Student: The target is acyl carrier protein from Cytophagales: MYNKVVISVLQNVLSTHQKELTSKTDFKSLGATAAELNWVLFETEQRLHIQLPEVAITQDSTIKDLLKTVVVSYPV

The starting antibody Fv, numbered sequentially along each chain, is: VH: EVQLVQSGPELKKPGASVKVSCKASGYTFTDYSINWVRQAPGQGLEWMGWILTRLGKPTYADDFKGRFVFSLDTSVSTAYLQISSLKAEDTAVYYCERDDKTSNWGQGTLVTVSS VL: DIQVTQSPSSLSASVGDRVTITCITSTDVLSELNWYQQKPGKVPKLLISGASKLQPGVPSRFSGSGSGTDFTLTISSLQPEDVATYYCLQDTSLIWTFGQGTKVEIK

Predicted structure:
Amino acid sequence: MYNKVVISVLQNVLSTHQKELTSKTDFKSLGATAAELNWVLFETEQRLHIQLPEVAITQDSTIKDLLKTVVVSYPV
Amino acid sequence: EVQLVQSGPELKKPGASVKVSCKASGYTFTDYSINWVRQAPGQGLEWMGWILTRLGKPTYADDFKGRFVFSLDTSVSTAYLQISSLKAEDTAVYYCERDDKTSNWGQGTLVTVSS
Amino acid sequence: DIQVTQSPSSLSASVGDRVTITCITSTDVLSELNWYQQKPGKVPKLLISGASKLQPGVPSRFSGSGSGTDFTLTISSLQPEDVATYYCLQDTSLIWTFGQGTKVEIK
Repeated sequence: MYNKVVISVLQNVLSTHQKELTSKTDFKSLGATAAELNWVLFETEQRLHIQLPEVAITQDSTIKDLLKTVVVSYPV
Repeated sequence: EVQLVQSGPELKKPGASVKVSCKASGYTFTDYSINWVRQAPGQGLEWMGWILTRLGKPTYADDFKGRFVFSLDTSVSTAYLQISSLKAEDTAVYYCERDDKTSNWGQGTLVTVSS
Repeated sequence: DIQVTQSPSSLSASVGDRVTITCITSTDVLSELNWYQQKPGKVPKLLISGASKLQPGVPSRFSGSGSGTDFTLTISSLQPEDVATYYCLQDTSLIWTFGQGTKVEIK
């Protein structure tokens, strides 16, 4: 499932072990920098063997927006 | 300030088509996906799917794969729901919703399909 | 495919009563369960997100609890303006599933 991989990447890159990661959490409220967000996108691409669209996700985006972007980028 | 304003009510005959619009304002349209939700008279809420506005790519719930098409016109910050080959059972209020942490809904569009 | 079973389907209570509404999901949705209020002729309004996060402007008599598969919405002291249909929504990432709704009325 794409969401398990994405959640694992988020936890590793953002160094979060907060139980309240929800799909509606935005990256800005997690304290994610632009660099960390780029790292999240890069790791997601590597683990899932996909290409995410250019400028798909910003700090105002939510975890759900990232998951939706992954789904539409994955040829399943 | 965030607003989703939907097109007005529609009265259609079976077999016709309808296109419901949902015009967004007060935010950057391509930053948020749009959900579509149906509510038949006296019934509960039923999720139809979403469209990722940044890419114009829809995803449909299983019961809505077929006659239901989500689309966009980003130049006017508007999402559309088109229903073809209308059936009496399509009579419902159709809502658009901005999928975010605060959950902003359009006012709903009643589509009535009657002989 | 995640199923959501909401109970009861309807209830009547007196002003001041404590009201509880439950949702049970067919699989673990963590805390990805939301509660909506829909008054007659109105659009749905988000009351609680993430199982327990009360939305701005929502009266404190509303609260949510639960995680995993069992979730509860509580109205600690029912008021006349709380007459509505309440829906739970699971939205784990990509699929929304609404409960069938609970119609709340005043005796």

Tutor: Every structure and effect here is predicted by a model, and none comes from a binding experiment.

Student: What does VH D99->L/VL S93->F do to affinity? VH D99 forms salt bridges with target K64 and K68, while VL S93 grazes target N3.

Tutor: It sharply reduces predicted affinity, and no reliable complex emerges. Losing the acid that pairs with two lysines is a likely cause, though the bulky phenylalanine may contribute.

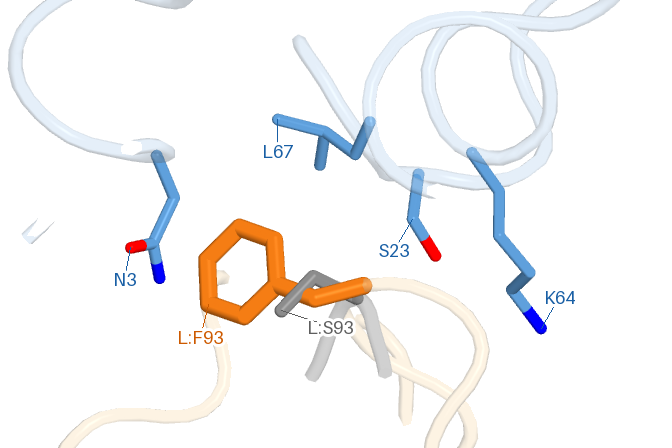
VL S93->F near target N3, S23, K64 and L67, overlaid on the parent's pose, with the old side chain gray, the new orange and the target blue. Each close-up shows one of several predicted models, with close polar atoms joined by dashes; the discussion ignores those that don't recur across predictions.

Student: Would you expect VH L52->S/VL S93->K to loosen the binder's hold? VH L52 rests against target K68, T69 and V72, and VL S93 brushes target N3.

Tutor: Yes, the predicted hold loosens greatly, leaving the binder's placement uncertain. Serine probably gives up hydrophobic packing, and the added lysine may be unwelcome near the target's own.

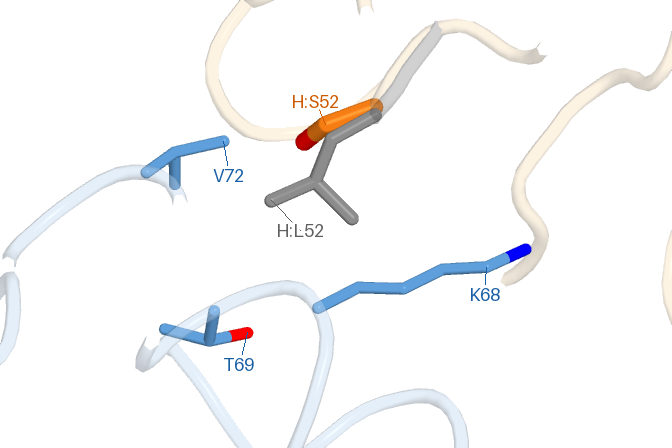
VH L52->S, overlaid on the parent's pose, with target K68, T69 and V72.

Student: Is VH T59->K/VL T92->N affinity-enhancing, affinity-reducing or neutral? Neither threonine touches the target consistently.

Tutor: Affinity-enhancing in the model, so this mutant becomes the parent sequence. Neither new residue makes a steady contact either, so the contacts don't explain the gain.

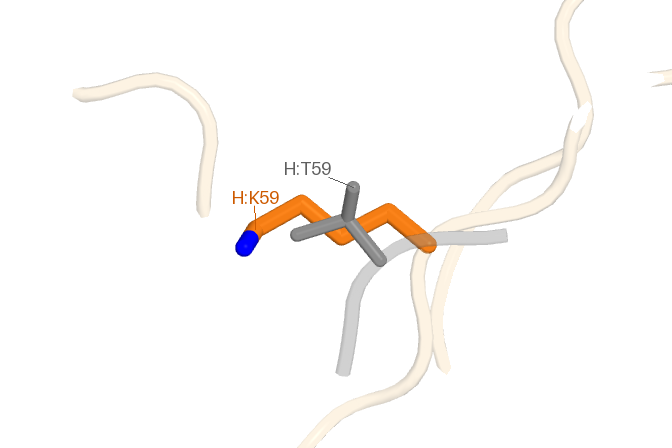
VH T59->K, with no target residue close enough to draw.

Student: VH W50 lies against target K68 and V72. What does VH W50->Y do to affinity?

Tutor: It reduces predicted affinity. Tyrosine keeps target K68 but loses V72, although VH K59 now reaches target V71. Tryptophan's larger ring probably covers this hydrophobic patch better.

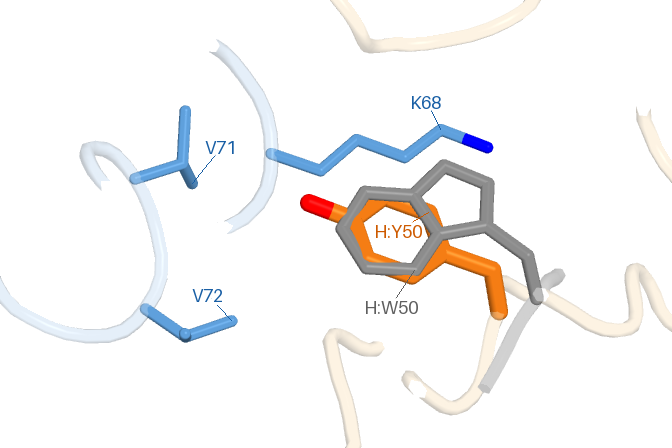
VH W50->Y with target K68, V71 and V72.

Student: Would VH L52->E/VH R54->M loosen the hold? The leucine contacts target K68 and T69. The arginine touches target V55 and A56, hydrogen-bonding to the former's backbone.

Tutor: Yes, severely in the model, which finds no convincing arrangement. Putting a charge at a packing position may be costly, and methionine cannot replace arginine's hydrogen bond.

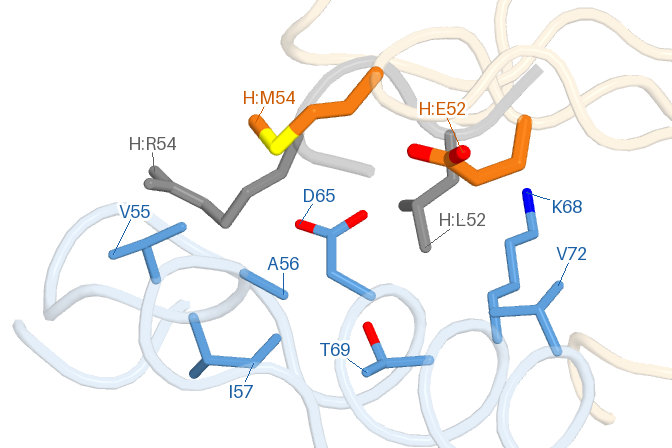
VH L52->E/VH R54->M with target V55, A56, K68, T69 and V72.

Student: Classify VH S33->D/VL L94->Y by its effect on affinity. The serine hydrogen-bonds to target K68, and the leucine sits against target L67, K68 and V71.

Tutor: It is predicted to enhance affinity, and both mutations join the parent sequence. VH D33 forms a salt bridge with target K68, despite the like charge of target D65 nearby. VL Y94 meets target Y2 and V71. Either the charge pairing or the aromatic packing could be responsible.

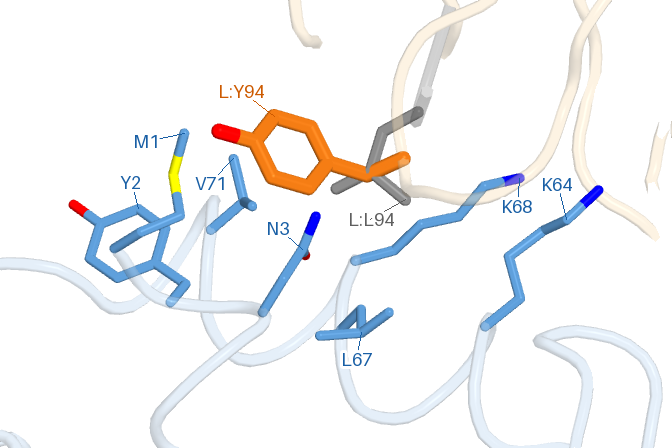
VL L94->Y with target Y2, L67, K68 and V71.

Student: How does VH L55->I/VL D91->E affect affinity? The leucine touches target P53 and V55, and the aspartate pairs with target K24.

Tutor: Computed affinity falls. Isoleucine retains only target P53, glutamate switches to target K64, and VL E32 loses its hydrogen bonds to target S23. Even these conservative changes in shape and reach seem to disturb the fit.

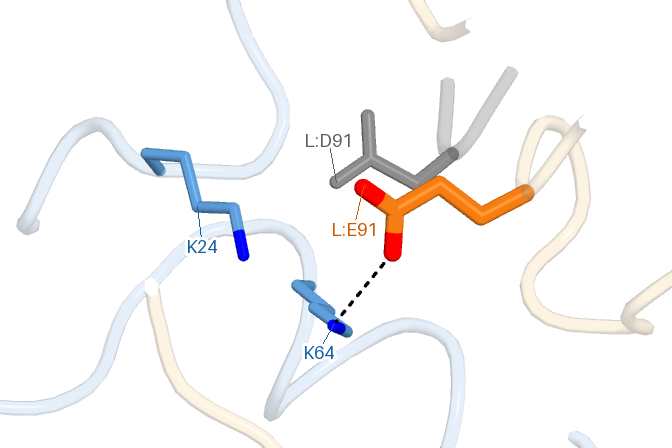
VL D91->E with target K24 and K64.

Student: Would you expect VH D33->E/VH W50->Q to weaken the grip? Both original residues engage target K68, and the tryptophan also covers target V72.

Tutor: Yes, the expected grip is far weaker, with no dependable binding geometry. Removing the aromatic surface plausibly hurts, and the longer acid may fit poorly too.

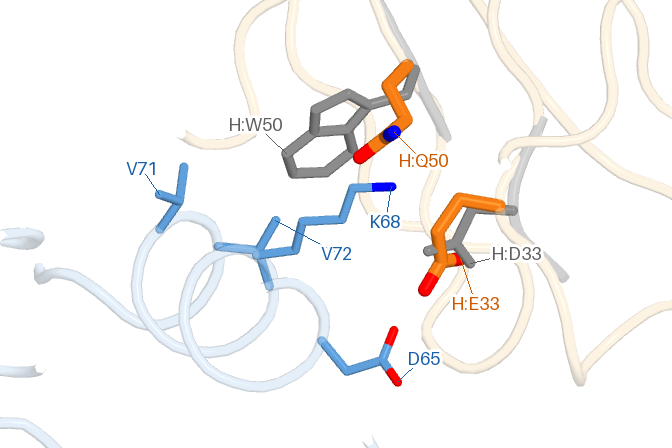
VH D33->E/VH W50->Q, overlaid on the parent's pose, with target D65, K68, V71 and V72.

Student: VH D99 currently pairs with target K68. Is VH D99->H enhancing, reducing or neutral for affinity?

Tutor: Affinity-reducing, by prediction. Histidine finds no lasting contact, and VL E32 loses its salt bridge to target K24. This single mutation suggests that the negative charge at VH 99 matters.

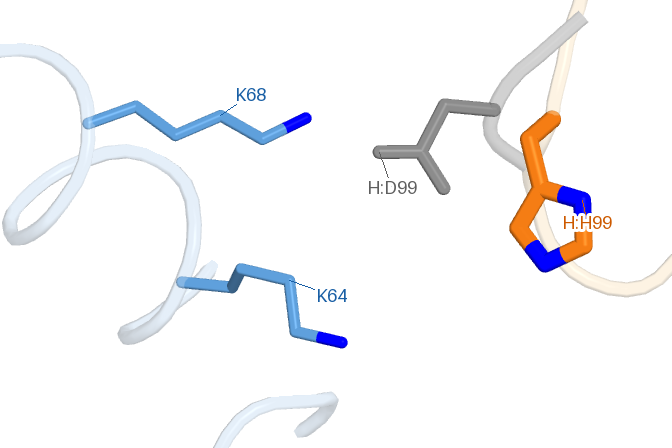
VH D99->H with target K64 and K68.

Student: What does VH D33->L do to affinity? The aspartate forms a salt bridge with target K68, close to target D65.

Tutor: Predicted affinity drops steeply, and the model cannot place the binder confidently. Leucine offers neither aspartate's charge nor the original serine's hydrogen bond, so it probably suits this charged spot poorly.

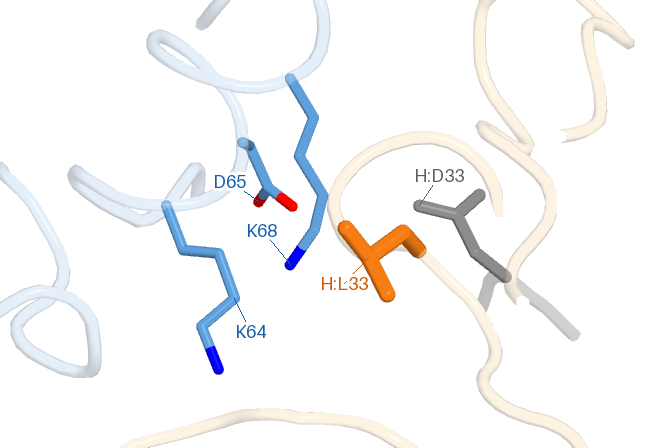
VH D33->L with target K64, D65 and K68.

Student: VH L55 nestles against target P53 and V55. Would VH L55->K loosen the hold?

Tutor: Yes, the modelled hold is much looser, with no well-defined complex. Proline and valine present a nonpolar surface, which presumably offers nothing to compensate for burying lysine's charge.

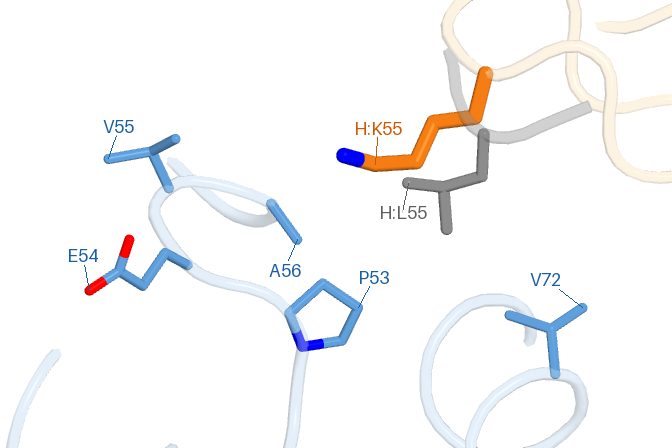
VH L55->K with target P53, E54, V55, A56 and V72.

Student: How would you classify VH D33->H/VL Y94->N? The aspartate pairs with target K68, and the tyrosine contacts target Y2 and V71.

Tutor: Strongly affinity-reducing in the prediction. Histidine hydrogen-bonds to target D65 but lacks the salt bridge, while asparagine keeps target V71 and loses Y2. Both losses may count.

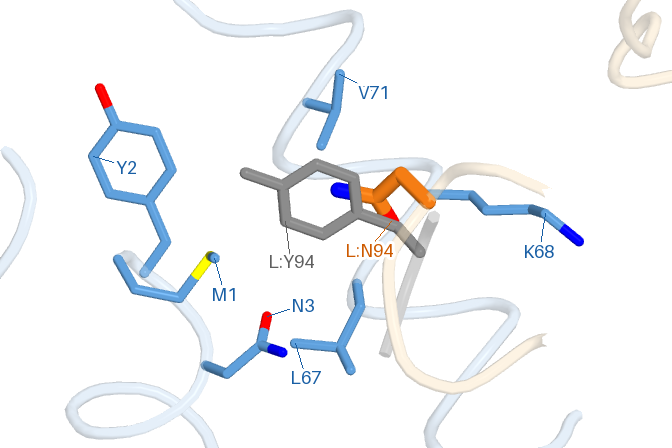
VL Y94->N with target Y2, L67, K68 and V71.

Student: What happens to affinity with VH R54->T/VL E32->D? The arginine touches target V55. The glutamate contacts target T22 and S23 and forms a salt bridge with target K24.

Tutor: It is predicted to fall a long way. Threonine makes no steady contact, and aspartate keeps target T22 and S23 but misses K24. The shorter acid may lack the reach, though the two effects cannot be separated.

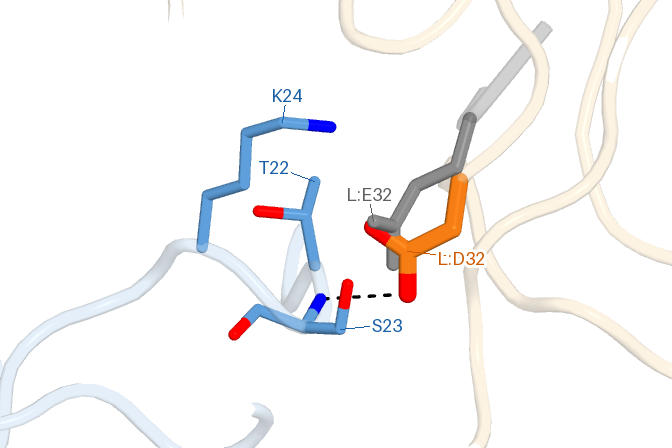
VL E32->D with target T22, S23 and K24.

Student: Should VH L52->Y/VL S93->A loosen the hold? The leucine lies against target K68 and V72, and the serine now hydrogen-bonds to target N3.

Tutor: Yes, it loosens in the model. Tyrosine keeps target V72 and hydrogen-bonds to T69, but leaves K68. Alanine loses the bond to target N3, while its backbone bonds to target S23. The new hydrogen bonds apparently don't repay what is lost.

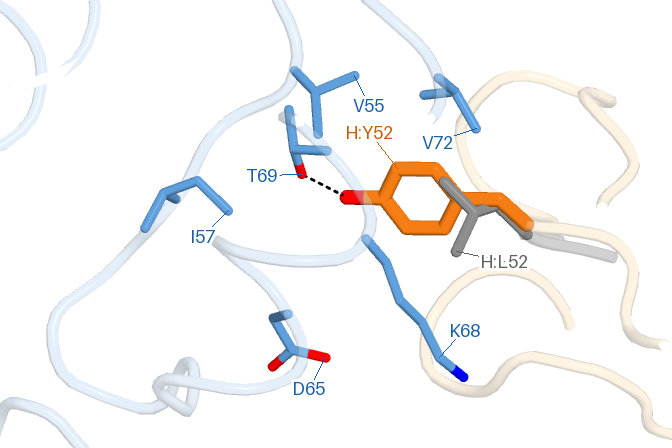
VH L52->Y with target K68, T69 and V72.

Student: Classify VH D33->N/VH L52->F. The aspartate pairs with target K68, and the leucine touches that lysine and target V72.

Tutor: Heavily affinity-reducing as computed, with no trustworthy bound arrangement. Asparagine removes the charge, and phenylalanine may be too bulky for the leucine's place. Either could be to blame.

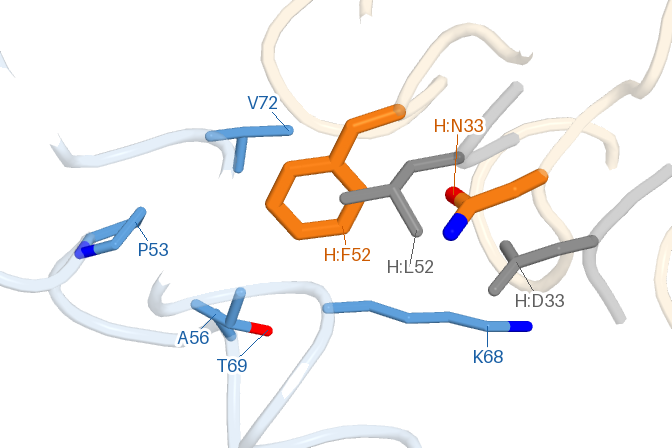
VH D33->N/VH L52->F with target P53, A56, K68, T69 and V72.

Student: What does VL D91->L/VL N92->Y do to affinity? The aspartate pairs with target K24, and the asparagine's backbone hydrogen-bonds to target S23.

Tutor: It lowers predicted affinity. Leucine's backbone bonds to target K64 and tyrosine engages target N3, but both VL 91 and VL E32 lose their salt bridges to target K24. That lost pairing probably outweighs the additions.

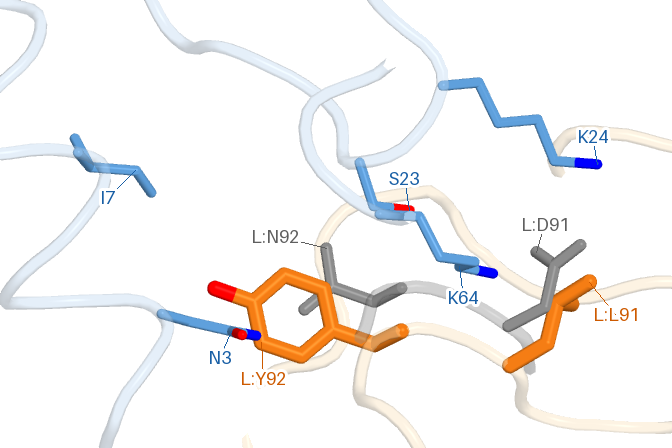
VL D91->L/VL N92->Y with target N3, I7, S23, K24 and K64.

Student: VL S93 hydrogen-bonds to target N3. Would you expect VL S93->G to loosen the hold?

Tutor: No, the predicted hold tightens, and this becomes the parent sequence. Glycine only skims the target, but the VL V29 backbone now bonds to target N3, and VL L30 gains packing against target N3 and I7. VL E32 gives up its hydrogen bonds to target S23. Glycine's small size or backbone freedom may let the neighboring CDR-L1 loop settle differently.

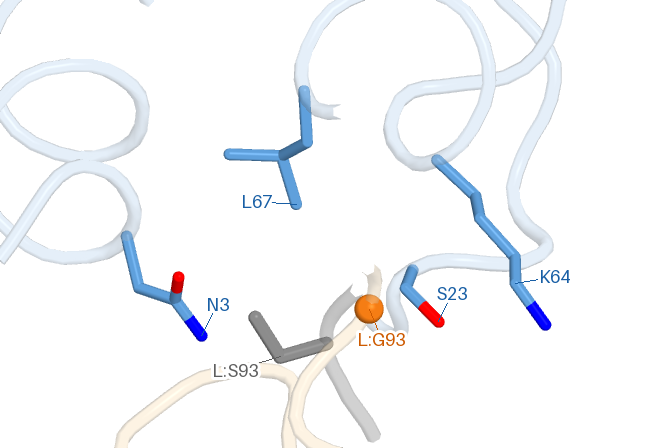
VL S93->G with target N3, S23, K64 and L67.

Student: Is VL D28->S/VL L30->F affinity-enhancing, affinity-reducing or neutral? The aspartate lightly brushes target M1, N3 and K4. The leucine sits among target N3, I7, L21, T22, S23 and I63.

Tutor: About neutral in the model, so the parent sequence stays. Serine has no stable contact, while phenylalanine keeps the leucine's partners and adds target L67. The site seems to accept a larger hydrophobic group, with no clear benefit in this pairing.

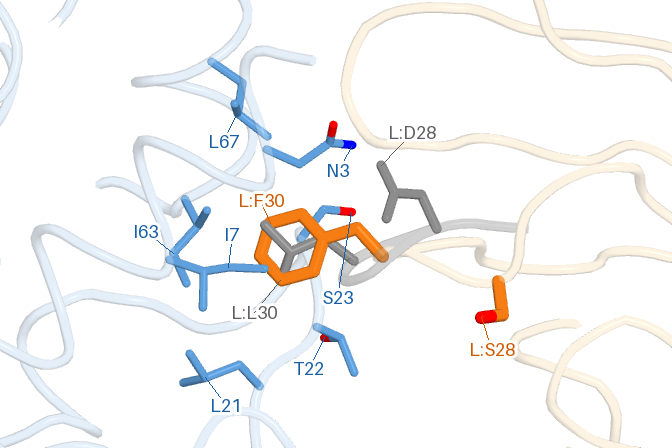
VL D28->S/VL L30->F with target N3, I7, L21, I63 and L67.

Student: Which design comes out best overall?

Tutor: The one carrying VH S33->D/VH T59->K/VL T92->N/VL S93->G/VL L94->Y. It is predicted to bind far better than the start, with moderate confidence in its interface.

Its sequence is: VH: EVQLVQSGPELKKPGASVKVSCKASGYTFTDYDINWVRQAPGQGLEWMGWILTRLGKPKYADDFKGRFVFSLDTSVSTAYLQISSLKAEDTAVYYCERDDKTSNWGQGTLVTVSS VL: DIQVTQSPSSLSASVGDRVTITCITSTDVLSELNWYQQKPGKVPKLLISGASKLQPGVPSRFSGSGSGTDFTLTISSLQPEDVATYYCLQDNGYIWTFGQGTKVEIK

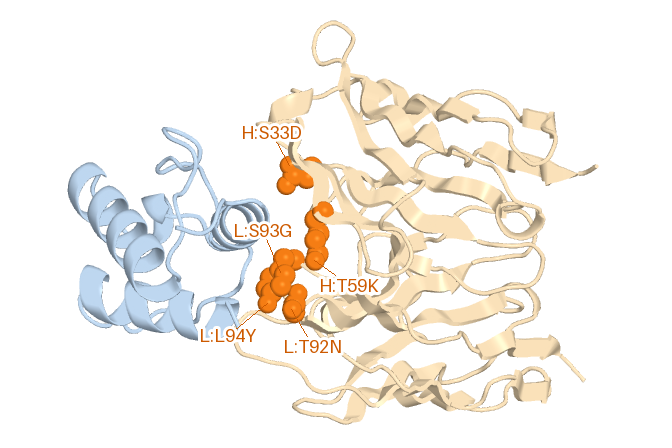
The final complex, with the target pale blue, the binder pale orange and the mutated side chains as orange spheres.

Student: What does this target want from a binder?

Tutor: The predictions favor acids facing its lysines: VH D33 at target K68, VH D99 at target K64 and K68, VL D91 at target K64, and VL E32 at target K24. Around these they favor hydrophobic packing, with VH W50 and VH L52 over target K68 and V72, VH L55 by target P53, VL Y94 against target Y2 and V71, and leucine or phenylalanine at VL 30. Glycine is preferred at VL 93.

Single mutations argue against leucine at VH 33, histidine at VH 99, a smaller ring at VH 50 and a positive charge at VH 55. Less certainly, paired mutations argue against replacing VH L52 or VH R54, or changing the length of the acids that reach the target's lysines.